The target is a thioesterase domain-containing protein.

Target sequence: MPISKTKIPNKMLSQDHFSSWLGIEIISVEIGRVKVGMTIRKEMLNSMGKAHGGISYSLADTAFGFSANTHGKYAVSIETSINHIEALEEGDYITAEAVTDVSKKKVGFNIVEVKRGDQLVALFKGVVYRTSKDWE

Starting antibody Fv, with each chain numbered sequentially: VH: QVQLVQSGAEVKKPGASVKVSCKASGYTDGLYYMNWMRQAPGQGLEWMGWILPDTGRTTYADKFQGRVTFTLDTSISTAYMELSRLRSDDTAVYYCARIDRKIGALGYWGQGTLVTVSS VL: DVVMTQSPLSLPVTLGQPASISCRSSQSLQQGKGKNYLHWYLQKPGQSPQLLIYLASNRASGVPDRFSGSGSGTDFTLKISRVEAEDVGVYYCMQLLESPTTFGQGTKLEIK

Folding the sequences together gives this model.
Amino acid sequence: MPISKTKIPNKMLSQDHFSSWLGIEIISVEIGRVKVGMTIRKEMLNSMGKAHGGISYSLADTAFGFSANTHGKYAVSIETSINHIEALEEGDYITAEAVTDVSKKKVGFNIVEVKRGDQLVALFKGVVYRTSKDWE
Amino acid sequence: QVQLVQSGAEVKKPGASVKVSCKASGYTDGLYYMNWMRQAPGQGLEWMGWILPDTGRTTYADKFQGRVTFTLDTSISTAYMELSRLRSDDTAVYYCARIDRKIGALGYWGQGTLVTVSS
Amino acid sequence: DVVMTQSPLSLPVTLGQPASISCRSSQSLQQGKGKNYLHWYLQKPGQSPQLLIYLASNRASGVPDRFSGSGSGTDFTLKISRVEAEDVGVYYCMQLLESPTTFGQGTKLEIK
């Protein structure tokens, strides 16, 4: 039976060892809108004692991939960018909420807001290519 | 030290607009979100929305959506709140306040601007 | 919207005695196992609000150590160990977890 579109992110996460290692959890799922979260751990800090920029990117990228795939086709990343606004500390809980901004047949544009509480700490943009393969 | 200085009191008629300014002076590197609140006479604080100067992005409380606009003039370190189609129940003291980047809370408040809407 | 409920709304206190103010939110203000996005403000007569406590339990710069905050999730408390004349005003709790930002109704502290 075809998988429900809103169940795709949970299936993706269950098979994602990198996201599991980061401690990423799903907060909410709608078609074209996914929110995930994680806690900044000591091993994620850079030489200045702040979260490595790759951590925010990884959370946002996970939200982006989940959101893009909720449209039912396997979607692969072709371009991403991130703007870092605030440094993060050990113990901070951050969320990333990805929203499909523009959806074409083969290409999807997504915006991801990374927040600590209600305050924006990074802004991520991503483009996916949608393949012909359906999620099952 | 950082100071937020707001424009002076205003008296308006119903249906008019008001534009309140909030100028930051001092070392502004530690300032984050600019929030606008109001307080009707004898009442509590009510959040109107925020603008993030770093990006220009805004969020307005639903009650004010369509009537309020936040803008920035970064050349003079000034933020503006414009409220249109004023009603008598818009009479209040309007405050700007900034999030302190280090603590994530509203650490800096303007002195308030009284706006009186009467016939 | 997150509803913030304070009690008491009026708090007459004898000078030098302790005071306690409660704040309850309609949903948890804690994200993950981390911080509680709850802050406390004092608005003295004729003045703008000033920050007392941030993230539930941290005193803001210049705030005397007789002020303390505690609690997590949905239940928070502000305590003043010995009330002084300068503590008169209206105390607000405020959440910064999600928009719209919301405040408690205020607690008016007076010296009796």

All structures and outcomes here are computed predictions, and none has been confirmed by experiment.

## VH G104R

VH G104 hydrogen-bonds to target Q119 through its backbone, so what does adding an arginine side chain do? Predicted binding hardly changes, and the swap is not kept. The backbone bond survives, and arginine forms a salt bridge with target D92 while lying against target R116. Repulsion from that positive neighbor may cancel the gain.

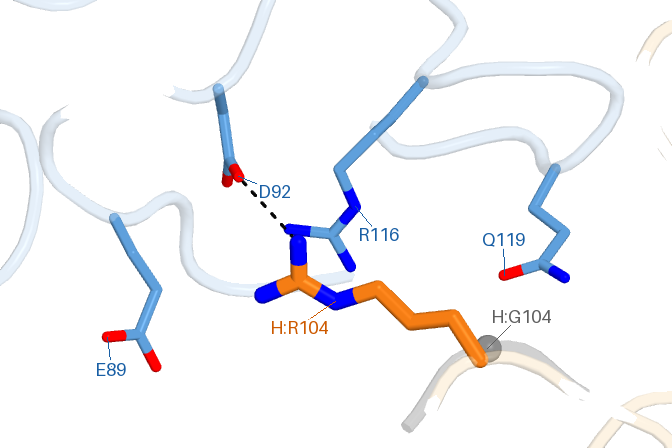
VH G104R, with the old residue in gray, the new one in orange, and target E89, D92, R116 and Q119 in blue. Only one of the repeated predictions is pictured each time, with dashes for its possible hydrogen bonds; some don't hold up in repeat predictions, and the text doesn't count them.

## VH Y32F

What happens when VH Y32, which rests against target E86 and Q119 and hydrogen-bonds to the backbone of L120, becomes phenylalanine? The candidate is a far poorer predicted binder and cannot be placed reliably on the target. Only the hydroxyl is removed, suggesting that its hydrogen bond helps anchor this pose.

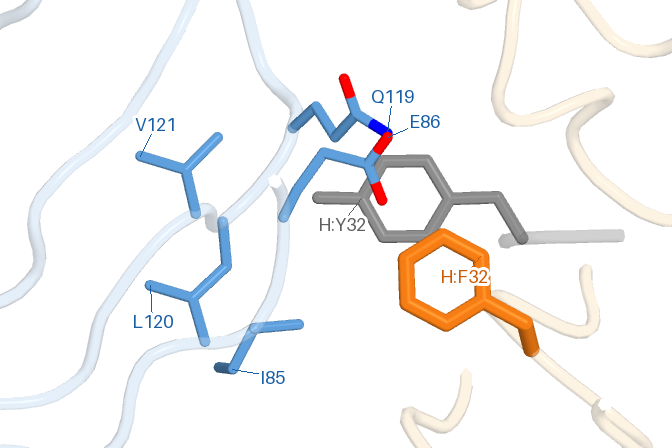
VH Y32F beside target E86, Q119 and L120.

## VH Y33M/R101K with VL E98S

VH Y33 touches target Q119 and hydrogen-bonds to the L120 backbone, VH R101 forms a salt bridge with target E86, and VL E98 grazes target D118. How does changing all three fare? Binding is predicted to weaken greatly. No dependable pose emerges, and the loss cannot be assigned to any one swap.

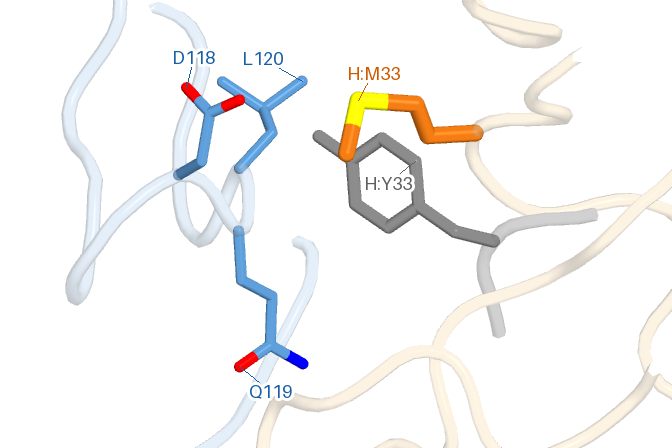
VH Y33M beside target D118, Q119 and L120.

## VH L106F with VL Q31E/S99P

VH L106 has no lasting target contact, VL Q31 touches target Y93 and hydrogen-bonds to the G117 backbone, and VL S99 hydrogen-bonds to target D118. What do these swaps do together? They are computed to be highly unfavorable, leaving the pose uncertain. Proline lacks serine's hydrogen-bond donors, which may contribute, but its effect is not isolated.

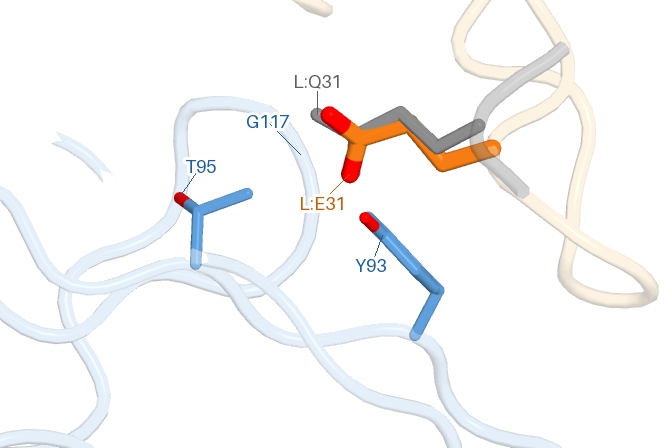
VL Q31E near target Y93, T95 and G117.

## VL E98P

VL E98 only brushes target D118, so how does proline fare here? This candidate is predicted to bind much more weakly, with no reliable pose. So faint a contact does not explain the loss; proline may distort the CDR-L3 backbone that holds target D118.

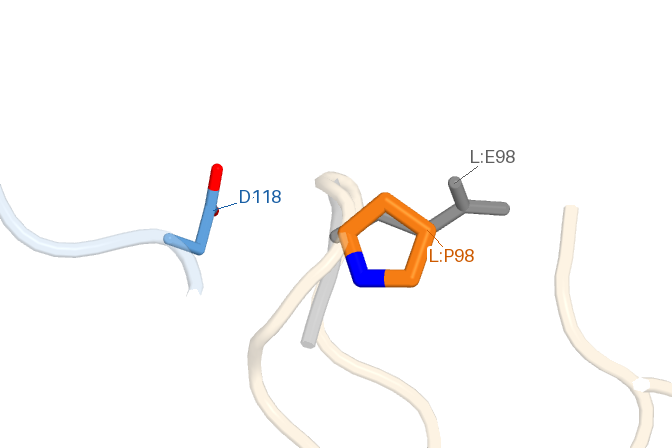
VL E98P, laid onto the earlier pose, near target D118.

## VH R101M

What if VH R101, which lies against target E86 and forms a salt bridge with it, becomes methionine? The swap is predicted to weaken binding sharply, and the model finds no trustworthy placement. Methionine is long but uncharged, so arginine's charged, hydrogen-bonding tip probably matters.

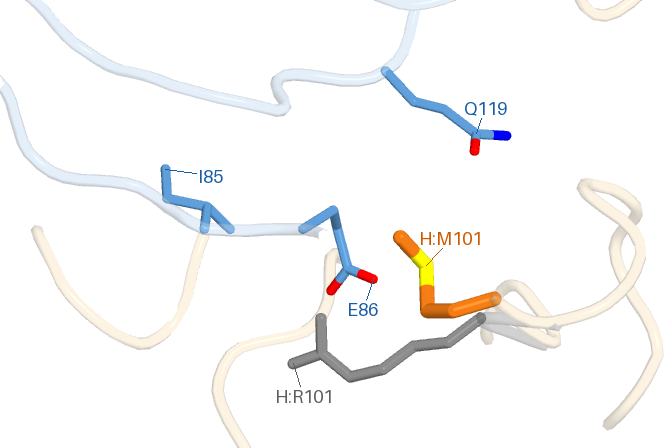
VH R101M, laid onto the earlier pose, with target I85, E86 and Q119.

## VL L96G

VL L96 makes a backbone-to-backbone hydrogen bond with target D118. What follows from removing its side chain? The candidate is a better predicted binder and replaces the start as the best design so far. The backbone bond persists, and VH W50 now packs against target D118 and Q119, although VL S99 loses its bonds to target D118. Glycine may give this target loop room to settle against the tryptophan.

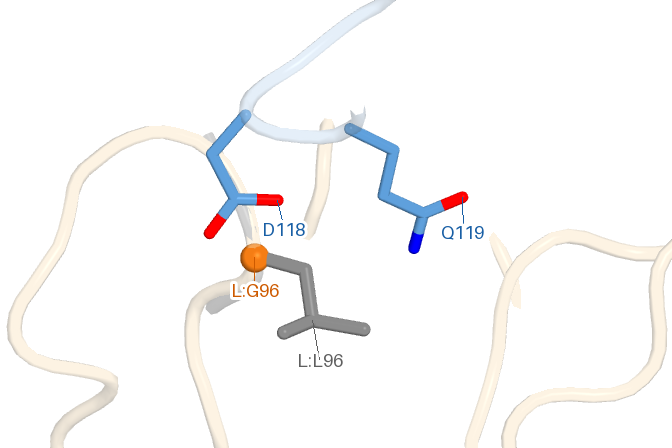
VL L96G beside target D118 and Q119.

## VH I99R

How does arginine do in place of VH I99, which touches target Q119? The effect is computed to be about neutral, so isoleucine stays. Salt bridges form from VH R99 to target D118 and from VH K102 to target E89, but VH Y32, W50 and R101 give up some earlier contacts. Gains and losses plausibly balance.

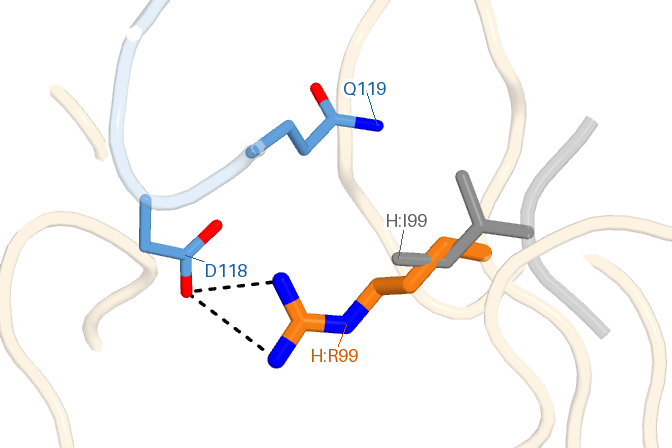
VH I99R beside target D118 and Q119.

## VH D54E

VH D54 sits against target I85, so what does lengthening it to glutamate do? The result is a much poorer predicted binder. The longer side chain puts its negative charge near target E86, while VH Y32 loses its bond to target L120 and VH W50 leaves target Q119. Charge repulsion in this pose is a likely cause.

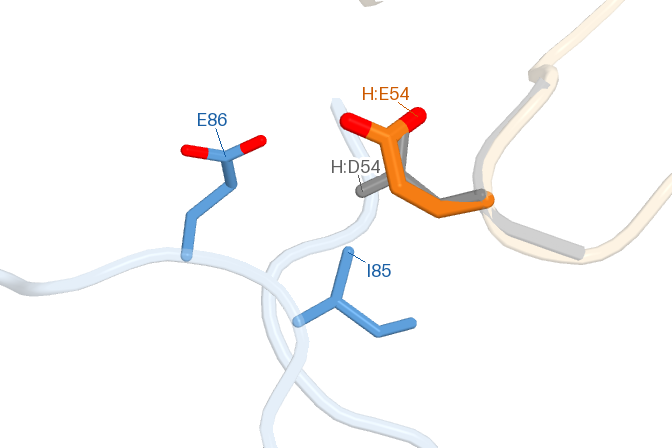
VH D54E near target I85 and E86.

## VH Y33H with VL Q31I/L97N

VH Y33 contacts target Q119 and L120, VL Q31 contacts target Y93 and G117, and VL L97 now only skims target G117 and D118. What comes of replacing them together? The candidate is predicted to bind more weakly. Histidine still touches target Q119, isoleucine meets target I27, and asparagine's backbone bonds to that of target D118. Lost hydrogen bonds to the target's L120 and G117 backbones may outweigh this, though the swaps cannot be separated.

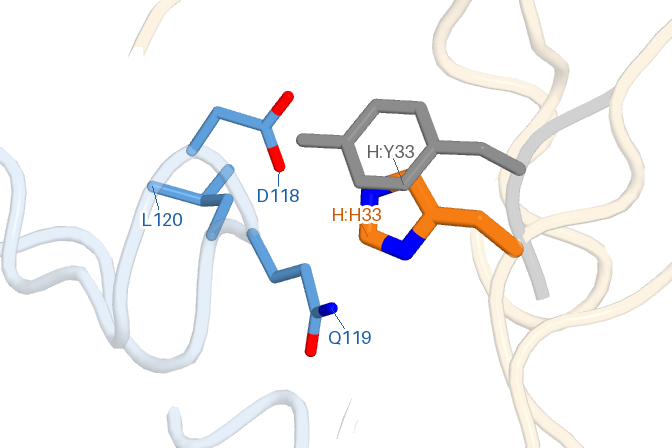
VH Y33H with target D118, Q119 and L120.

## VH W50Y

What happens when VH W50, lying against target D118 and Q119, becomes tyrosine? The swap is computed to be strongly unfavorable. Tyrosine makes no persistent target contact, and hydrogen bonds from VH Y32 to target L120 and VH G104 to target Q119 disappear. Tryptophan's broader ring seems to support this part of the target.

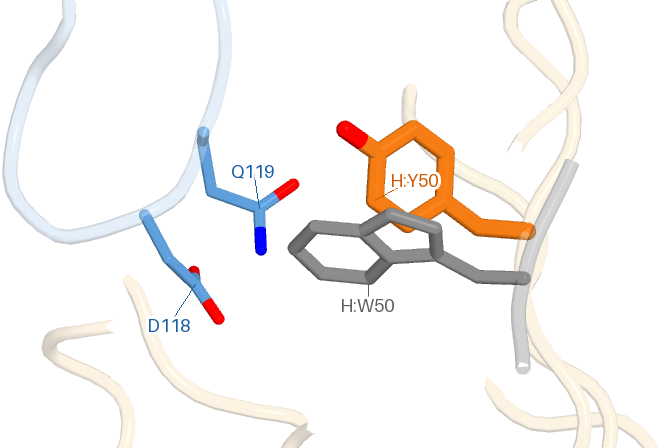
VH W50Y near target D118 and Q119.

## VH Y33S

How does serine fare in place of VH Y33, which touches target Q119 and bonds to the L120 backbone? Predicted binding is far weaker, and the pose becomes unreliable. Serine keeps a hydroxyl but probably lacks the reach and packing surface that the ring provides.

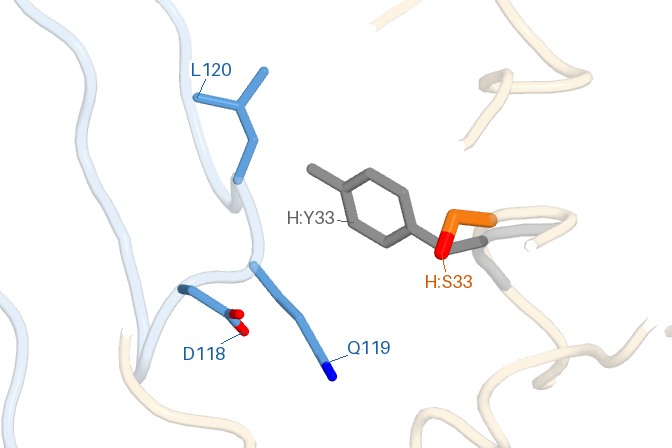
VH Y33S, laid onto the earlier pose, with target D118, Q119 and L120.

## VH G30N/D54E with VL K35R

In the best design so far, VH D54 touches target I85, while VH G30 and VL K35 have no stable target partners. What does this combination do? It is predicted to bind more tightly and becomes the best design so far.

The pose shifts. VH E54 lies against target L123 and forms a salt bridge with K125, while VL R35 pairs with target D92 and rests against the like-charged R116. VH N30 makes no lasting contact. VH L31 and Y32 meet target I85, and VH Y32 trades its hydrogen bond to target L120 for one to E86. The glutamate that was unfavorable alone now faces a positive partner, which may explain the reversal, but no single swap can take the credit.

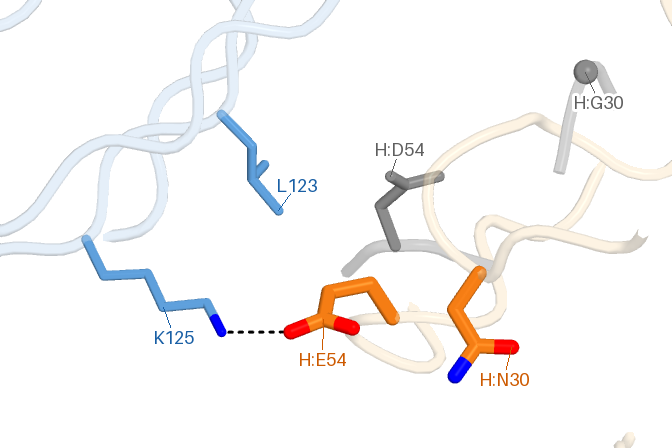
VH G30N/D54E with target L123 and K125, the earlier binder laid onto the new pose.

## VL A60L

VL A60 has no regular contact with the target, so what does a larger leucine do? Predicted binding stays about the same, and alanine is retained. Leucine also finds no partner, probably because it is too far from the target.

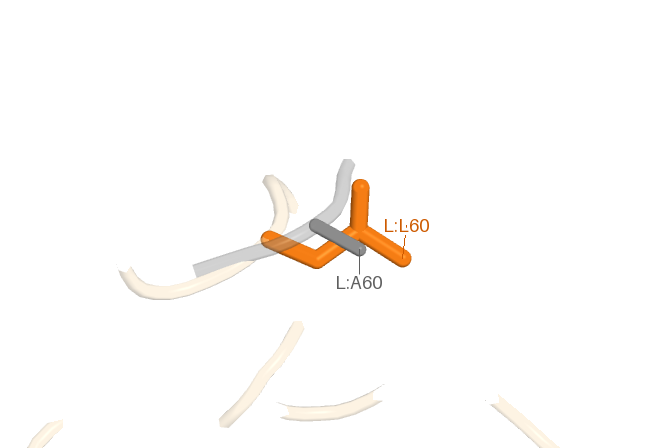
VL A60L, with no target residue close enough to draw.

## VH G104Y

What if VH G104, now only grazing target Q119, becomes tyrosine? Binding is predicted to weaken greatly. Tyrosine lies against target R116, and its backbone bonds to target Q119. The pose shifts again: VH Y32 returns to its original contacts, and both it and VH L31 leave target I85. Since arginine was tolerated in the earlier pose, the ring may conflict specifically with the newer arrangement.

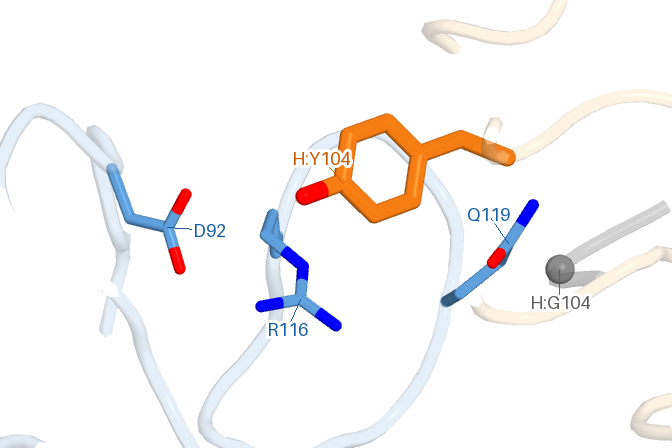
VH G104Y among target D92, R116 and Q119.

## VH I103A

VH I103 makes no sustained target contact, so what does trimming it to alanine do? The swap is computed to be favorable and is carried into the best design so far. Alanine has no steady partner either, so contacts do not explain the gain. An indirect effect on the shape of CDR-H3 is possible.

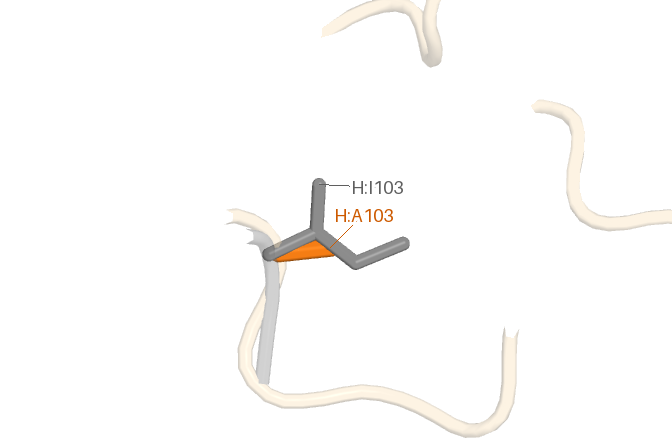
VH I103A, with no target residue near enough to show.

## VH E54V with VL Q31E/S99P

VH E54 touches target L123 and pairs with K125, VL Q31 touches target Y93, and VL S99 no longer has a stable target contact. How do these swaps fare together? The candidate is a poorer predicted binder. Valine still meets target L123 and VL E31 still meets target Y93, while proline has no partner. VH R57 gains bonds to the target backbone at V99 and I111, but the salt bridge to target K125 is gone, and VH L31 and L52 leave target L123. These losses may explain the result, though no swap is isolated.

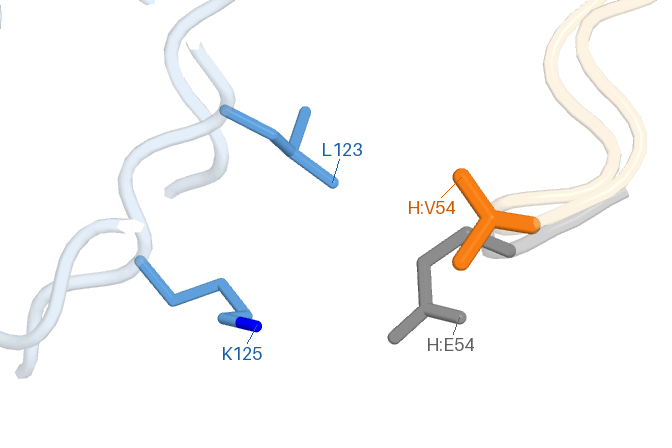
VH E54V beside target L123 and K125.

## What the predictions favor

The best design overall carries VH G30N/D54E/I103A and VL K35R/L96G. It is a far better predicted binder than the start, and its interface is modelled with confidence.

Its sequence: VH: QVQLVQSGAEVKKPGASVKVSCKASGYTDNLYYMNWMRQAPGQGLEWMGWILPETGRTTYADKFQGRVTFTLDTSISTAYMELSRLRSDDTAVYYCARIDRKAGALGYWGQGTLVTVSS VL: DVVMTQSPLSLPVTLGQPASISCRSSQSLQQGKGRNYLHWYLQKPGQSPQLLIYLASNRASGVPDRFSGSGSGTDFTLKISRVEAEDVGVYYCMQGLESPTTFGQGTKLEIK

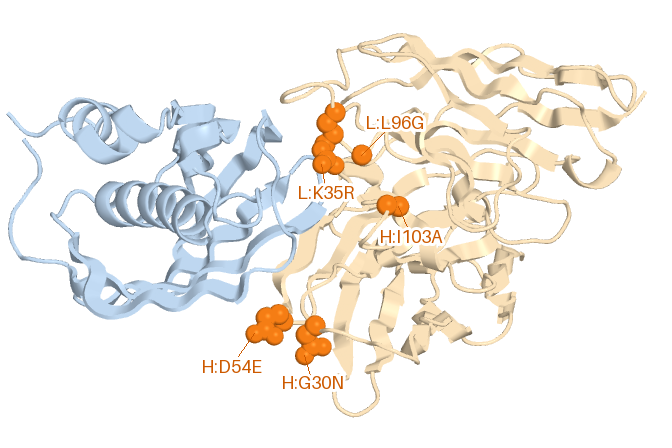
The whole final complex, with the target in pale blue, the binder in pale orange, and side chains that differ from the start as orange spheres.

The predictions favor a binder that cradles the target's R116 to L120 segment. VH W50 supplies a broad aromatic face, VH I99 and VL Y37 add packing, and the backbones of VL G96 and L97 hydrogen-bond to target D118. Glycine is preferred to leucine at VL 96, as is alanine to isoleucine at VH 103. Tyrosines are favored at VH 32 and 33, where they finally bond to target E86 and to target E113 and K115, respectively.

Around this core, the favored design matches charges: VH R101 with target E86, VH R57 with target E113, VH E54 with target K125, and VL R35 with target D92. The last two are supported only as part of a combination. VH L31, L52 and T55 cover the target's hydrophobic I85, I111, L120 and L123, though these binder positions were never varied.

The predictions argue against removing the VH Y32 hydroxyl, shrinking VH Y33 or W50, neutralizing VH R101, and placing tyrosine at VH 104 or proline at VL 98. They also disfavor glutamate at VH 54 when the pose leaves it beside target E86, and a new salt bridge brings no predicted gain in the candidates where nearby repulsion or lost contacts appear to offset it.